Side-chain changes in a minibinder against the glutamate mutase S-chain

The target is the glutamate mutase S-chain from Streptomyces venezuelae, possibly a single domain of it: MTPSARPQPLRSPEPSRRVLLTTGSSDAHTWNLVHLQLFLEEHGHSVLNLGPCVPEQLLVDTARMTSPDLVVLSSVNGHGHQDGLRAARALRADRKTRTVPMVIGGLLGISPEGAETRTAELLDAGYDEVYADGTPPTALLRRLAGLGGACTGRAAA

The starting binder has 89 residues: QSPSERFIEFLAEHFPDELRRYFQSEEFRRLLRKHGVPLEYSAGDDPLDVLRRLQEKASERALIEIFLAFFRFSRKASRFMRERFNFSI

Here is the predicted structure of the unmutated complex.
Amino acid sequence: MTPSARPQPLRSPEPSRRVLLTTGSSDAHTWNLVHLQLFLEEHGHSVLNLGPCVPEQLLVDTARMTSPDLVVLSSVNGHGHQDGLRAARALRADRKTRTVPMVIGGLLGISPEGAETRTAELLDAGYDEVYADGTPPTALLRRLAGLGGACTGRAAA
Amino acid sequence: QSPSERFIEFLAEHFPDELRRYFQSEEFRRLLRKHGVPLEYSAGDDPLDVLRRLQEKASERALIEIFLAFFRFSRKASRFMRERFNFSI
Repeated sequence: MTPSARPQPLRSPEPSRRVLLTTGSSDAHTWNLVHLQLFLEEHGHSVLNLGPCVPEQLLVDTARMTSPDLVVLSSVNGHGHQDGLRAARALRADRKTRTVPMVIGGLLGISPEGAETRTAELLDAGYDEVYADGTPPTALLRRLAGLGGACTGRAAA
Repeated sequence: QSPSERFIEFLAEHFPDELRRYFQSEEFRRLLRKHGVPLEYSAGDDPLDVLRRLQEKASERALIEIFLAFFRFSRKASRFMRERFNFSI
């Protein structure tokens, strides 16, 4: 039988990933987390949302138990730099979570001064990407698609 | 006006009947019980007033679960709100 060119609804051609979503608390951030989770789920990913005010021990314990493909920190309260550093240090200190991919976005500090320093410190702490405030969630789809290697030619560089 | 007040006003303006149906649903009642939210409301209440009371009485974690369930209950509300309220990483 010839495989027909059937019109199949393409839900998500990329691999389904497990995303651990966390943040600090804020009024506007609650809606952003809800929509970010729904957005990722519509694109075929599994999301575990820890919500706001997550103690570092809960973050690490959850990451150990669930082995997420990506940890996403989203901050709108201006404390994302310090919260992000604490989260990265905790995850990198645990043998089972030490290498988990991590990204952070949102309002990382209140003042525009020091933004480059905050970004550099977060990258040094182990974040694979630091997204500028207002970065659309489609950037996460590109990051998730890149997990596990995709372009063999790039490995030769 | 705070961003959360704008959000619930816009939601209640465009989806009042879906909110009323949701507030009568077993899933909404289950979430209120799960999170211990002391919400008093009646079927005839203005949905915006119910949302305001919900925001005053529920924790942030409860609100996340309650609104996730609502947007799963109403996919058209989910798409509409995402198109009108910018969201980001």

The site centres on the target helix from T30 to E42, where W31, V34, H35 and L38 offer a largely nonpolar surface ending at the acidic E41 and E42. Binder helices 1, 5 and 6 lie against it, while the binder's tail reaches a neighbouring patch around the target's Y131, P137 and L140. All structures and outcomes here come from comparing predictions, and none is measured. Each variant is judged against the parent, meaning the best design so far, and mutations always refer to the binder.

1. What do M81T and I89N do together? M81, in helix 6, only grazes the target's H35. The terminal I89 nestles among the target's Y131, T135, P136, P137 and L140, with backbone hydrogen bonds to S74 and T135. The modelled interaction gets much weaker. T81 rests against H35, but N89 finds no lasting contact and the binder shifts. A small polar amide probably suits the nonpolar patch poorly, though the two mutations are not separated.

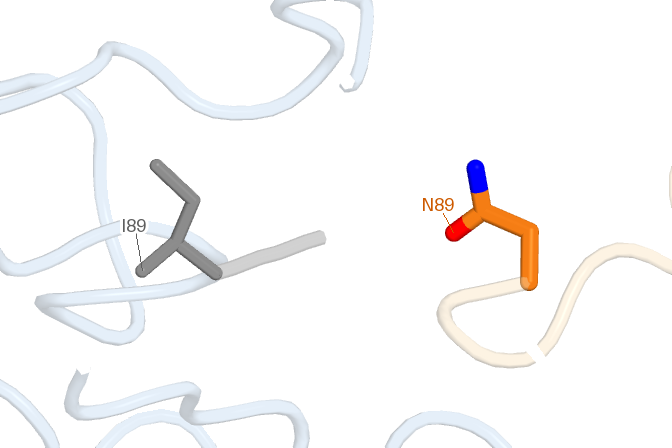
I89N, with the old binder laid onto the new pose, the old side chain gray and the new one orange; target residues, blue in these close-ups, are too distant to be drawn. Dashes in these pictures mark polar contacts in a single prediction; only those that persist from model to model count as bonds in the text.

2. How does F7Y fare? F7, in helix 1, lies against the target's W31. By the model, this variant is more likely to bind, and it becomes the parent. Y7 stays on W31 and also reaches the target's H35, forming a hydrogen bond with it. The likely advantage is that tyrosine adds a polar tip without giving up the ring.

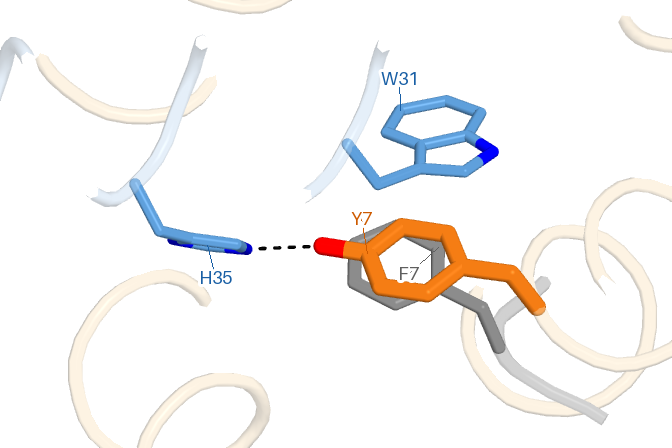
F7Y with the target's W31 and H35.

3. What follows from R82M with S88A? R82, in helix 6, touches the target's H35 and forms a salt bridge with E42. In the tail, S88 meets the target's G134 and hydrogen bonds to N32 through its backbone. The modelled interaction is essentially unchanged, so the parent stays. M82 lies along H35, L38 and F39, perhaps making up for the lost salt bridge. A88 keeps the serine's contacts, which apparently need no hydroxyl.

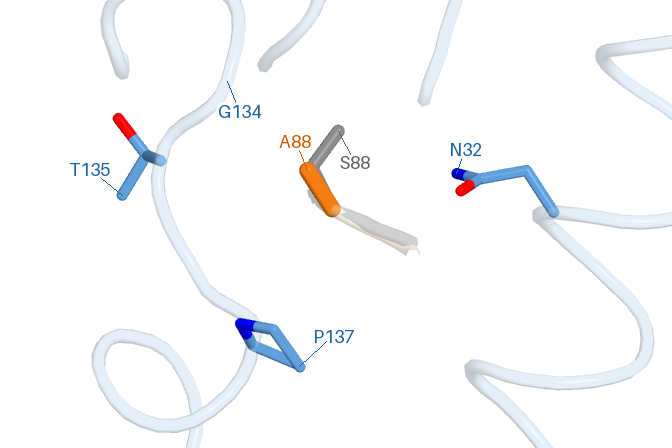
S88A with the target's N32, G134, T135 and P137.

4. What happens with S4D and S78F? S4, in helix 1, touches the target's D27, and S78, in helix 6, just brushes H35 and L38. The modelled interaction gets stronger, and both mutations join F7Y in the parent. D4 now meets W31, and F78 spreads across H35, L38 and E42. The binder's L11, F71 and M81 also close in on W31, although Y7 loses its hydrogen bond. Filling the space beside the target helix is a plausible explanation, but neither mutation is tested alone.

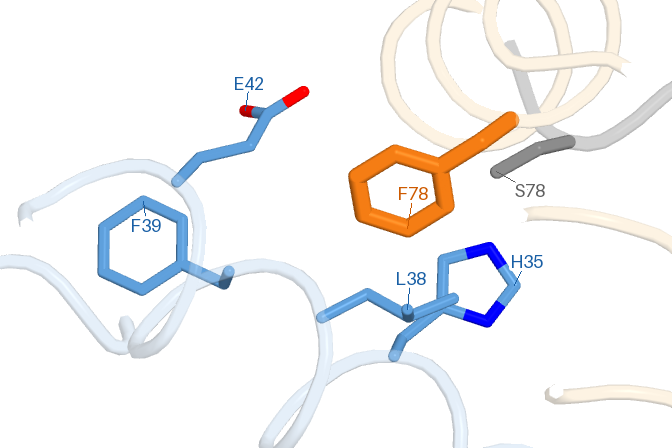
S78F with the target's H35, L38, F39 and E42.

5. What about tyrosines at both positions in L11Y and I89Y? L11, in helix 1, touches the target's W31, and I89 sits in the patch around Y131 and L140. This variant is far less likely to bind, by the model. Y11 still meets W31. Y89 reaches the target's L36 and G105 and hydrogen bonds to the backbone of P136, but the bonds to S74 and T135 are gone, and the binder's M81 and F87 leave W31. The larger ring may unseat the tail, though L11Y could also contribute.

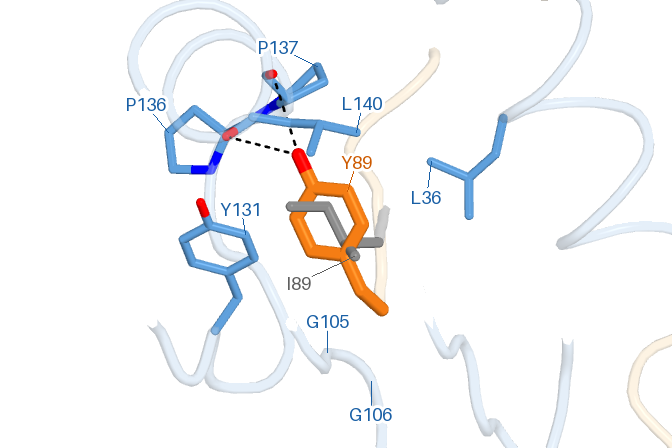
I89Y with the target's L36, G105, G106, Y131, P136, P137 and L140.

6. How do E60Y and R82V affect the interface? E60, in helix 5, hydrogen bonds to the target's T30 and touches A28 and P52, while R82 pairs with E42. The modelled interaction gets weaker. Y60 leans on T30 and P52 without the hydrogen bond, V82 touches only H35, and the binder's R61 loses its bond to the backbone of the target's L50. Since R82M was tolerated in an earlier pairing, the cost may lie at position 60 or in valine's short reach.

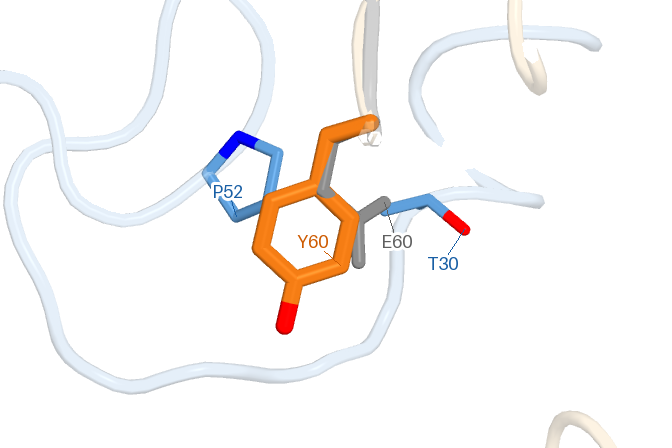
E60Y with the target's T30 and P52, the old binder laid onto the new pose.

7. What does F67K do? F67, in helix 5, lies against the target's W31 and V34. The model makes this variant less likely to bind. K67 keeps both contacts and adds a hydrogen bond to T30, yet the binder's L11, M81 and F87 all come off W31, with F87 moving toward L36, F39 and P137. A flexible, charged chain probably supports the cluster around the tryptophan less well than a flat ring.

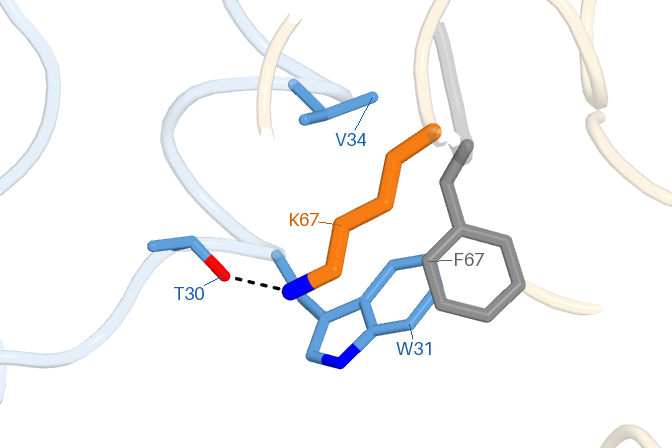
F67K with the target's T30, W31 and V34.

8. And F67M combined with M81V? F67 spans the target's W31 and V34, and M81 spans W31 and H35. The modelled interaction weakens sharply. M67 retains only W31, and V81 only H35. Both replacements are nonpolar, so the loss seems to concern shape and reach, although its division between them is unknown.

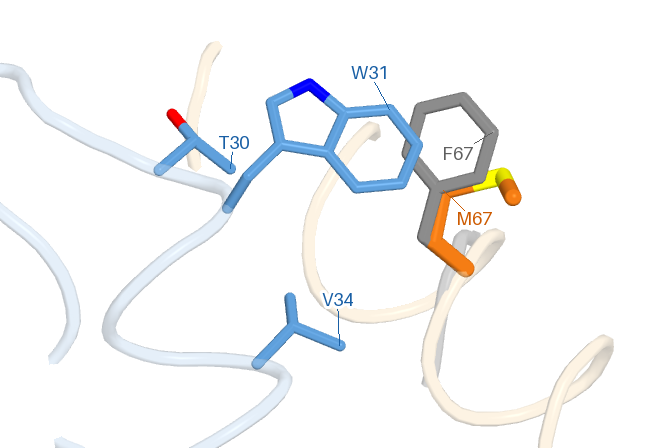
F67M with the target's T30, W31 and V34.

9. What is the effect of L68F? L68, in helix 5, fits against the target's V34, Q37 and L38. Binding becomes much less likely in the model. F68 keeps Q37 and L38 but trades V34 for E41, and the neighbouring F67 loses V34 as well. The ring appears too bulky for this spot and may lift that part of the binder's helix off the valine.

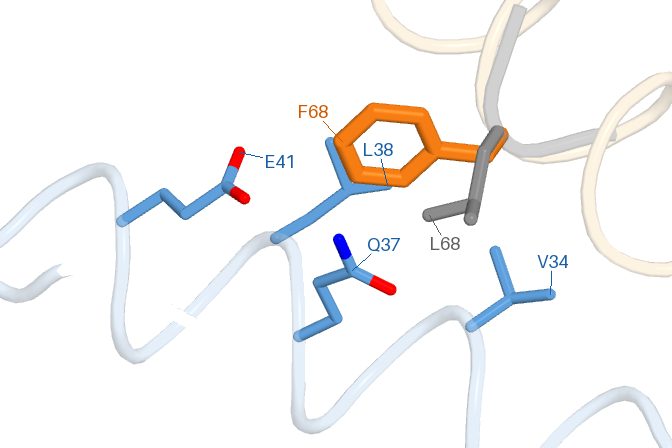
L68F with the target's V34, Q37, L38 and E41.

10. How does Y7E compare with the parent? Y7 rests its ring on the target's W31. The modelled interaction is far weaker. E7 still touches W31, so the contacts alone do not account for the drop. Presumably a carboxylate is a poor partner for the tryptophan's broad face, where both phenylalanine and tyrosine can offer a ring.

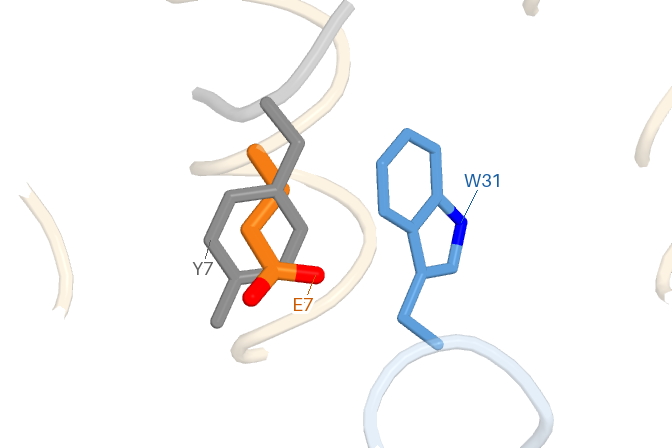
Y7E with the target's W31.

11. What comes of F87Y? F87, in the tail, touches the target's W31, N32 and H35. By the model, the variant is less likely to bind. Y87 has the same partners, but the binder's L11, F71 and M81 lose touch with W31. Unlike at position 7, the added hydroxyl gains no hydrogen bond to the target, and it may disturb the close fit around the tryptophan.

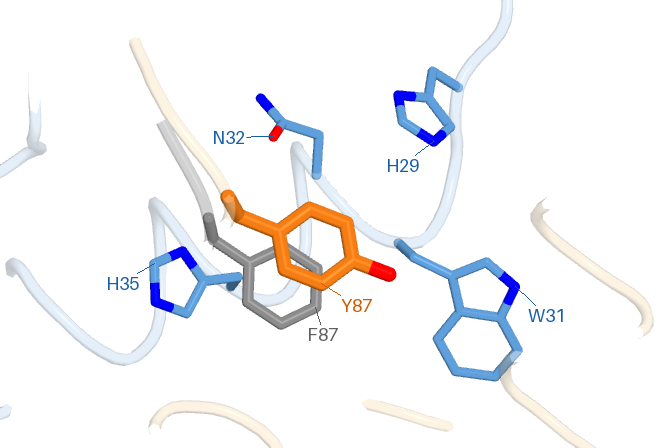
F87Y with the target's H29, W31, N32 and H35.

12. What does I89Q do alone? I89 lies among the target's Y131, T135, P136, P137 and L140, its backbone bonded to S74 and T135. The modelled interaction gets much weaker. Q89 touches G105, Y131 and L140 and keeps the T135 bond, but loses S74 and both prolines. Y7 regains its bond to H35, while L11 and M81 leave W31. Taken with the asparagine and tyrosine variants, this suggests that the patch prefers a compact, wholly nonpolar side chain.

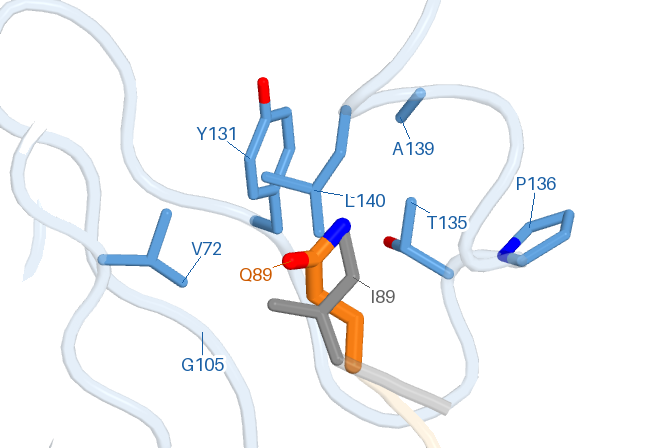
I89Q with the target's V72, G105, Y131, T135, P136, A139 and L140.

13. Where does R61H lead? R61, in helix 5, hydrogen bonds to the backbone of the target's L50. The predicted likelihood of binding stays about the same, and the parent is kept. H61 gives up that bond and settles against P52. Either the new contact compensates, or this position at the rim contributes little.

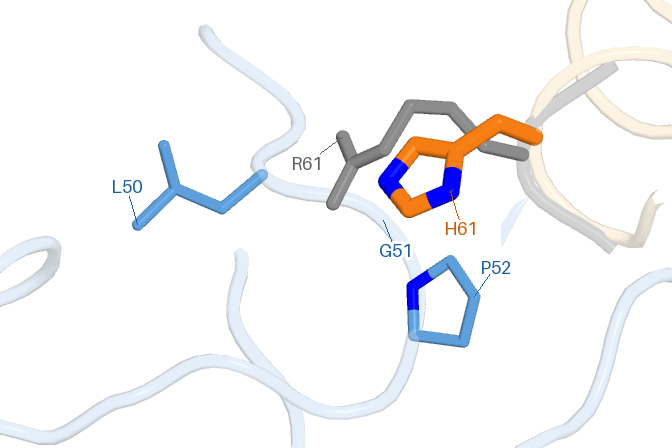
R61H with the target's L50, G51 and P52.

14. What results from F67I with F71S? Both helix 5 rings touch the target's W31 and V34, and F71 also covers H35 and L38. The modelled interaction suffers a large loss. I67 keeps its partners, but S71 hardly reaches even L38. The binder's I64 leaves T30, M81 leaves W31 and the salt bridge from R72 to E41 breaks, despite new bonds from D4 to the target's backbone. A gap left by F71 is the likely problem, though F67I may share the cost.

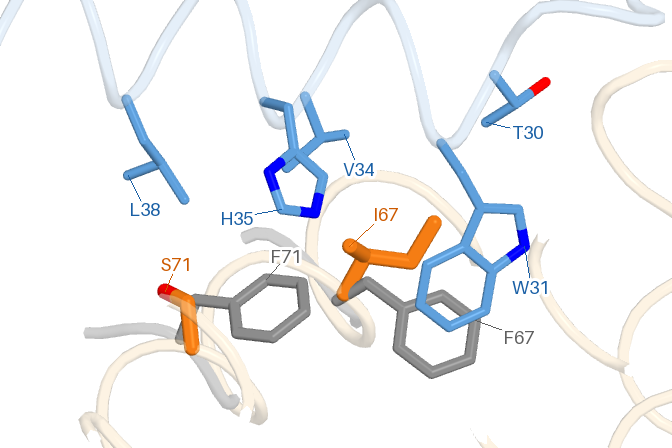
F67I and F71S with the target's T30, W31, V34, H35 and L38.

15. What do M81A and R82M do as a pair? M81 touches the target's W31 and H35, and R82 forms a salt bridge with E42. This variant is much less likely to bind, by the model. A81 scarcely reaches H35, M82 rests on H35 without the charge pairing, and the binder's F67 slips off V34. Suspicion falls on the shortened side chain at 81, though the earlier tolerance of R82M came with another parent and another accompanying mutation.

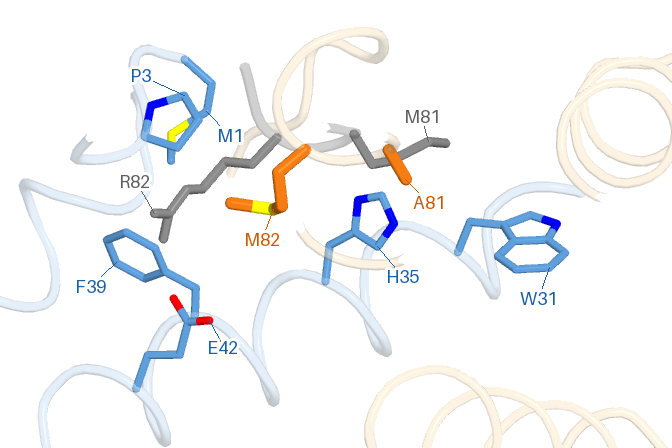
R82M and M81A with the target's M1, P3, W31, H35, F39 and E42.

The best design overall is variant 4, which carries S4D, F7Y and S78F. Its modelled interaction is much stronger than the starting binder's, and its interface is predicted with confidence.

Its sequence is: QSPDERYIEFLAEHFPDELRRYFQSEEFRRLLRKHGVPLEYSAGDDPLDVLRRLQEKASERALIEIFLAFFRFSRKAFRFMRERFNFSI

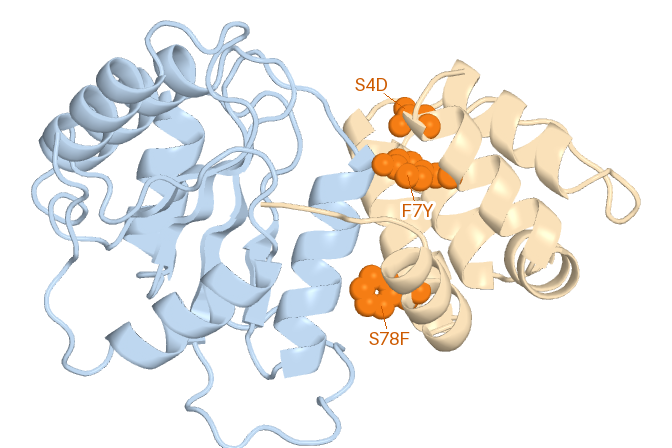
The whole final complex, with the target pale blue, the binder pale orange and the side chains that differ from the start as orange spheres.

The predictions favor a binder that encloses the target's W31 and covers the adjoining V34, H35 and L38 with well-fitted, mostly nonpolar side chains. That means tyrosine at binder position 7, phenylalanine at 67 and 87, and leucine at 68. Paired mutations also point, less firmly, to phenylalanine at 71 and 78 and a long methionine at 81. In the tail, isoleucine at 89 is favored for fitting the patch around Y131 and L140 while its backbone bonds to S74 and T135.

Polar contacts line the rim, from the binder's E60 to T30 and from its R72, R79 and R82 to E41 and E42. Positions 61, 82 and 88 show some tolerance for change. The predictions argue against glutamate at 7, lysine at 67, a ring at 68, a hydroxyl at 87 and an amide at 89, and probably against shrinking 71 or 81. A new hydrogen bond does not appear to repay looser packing around W31.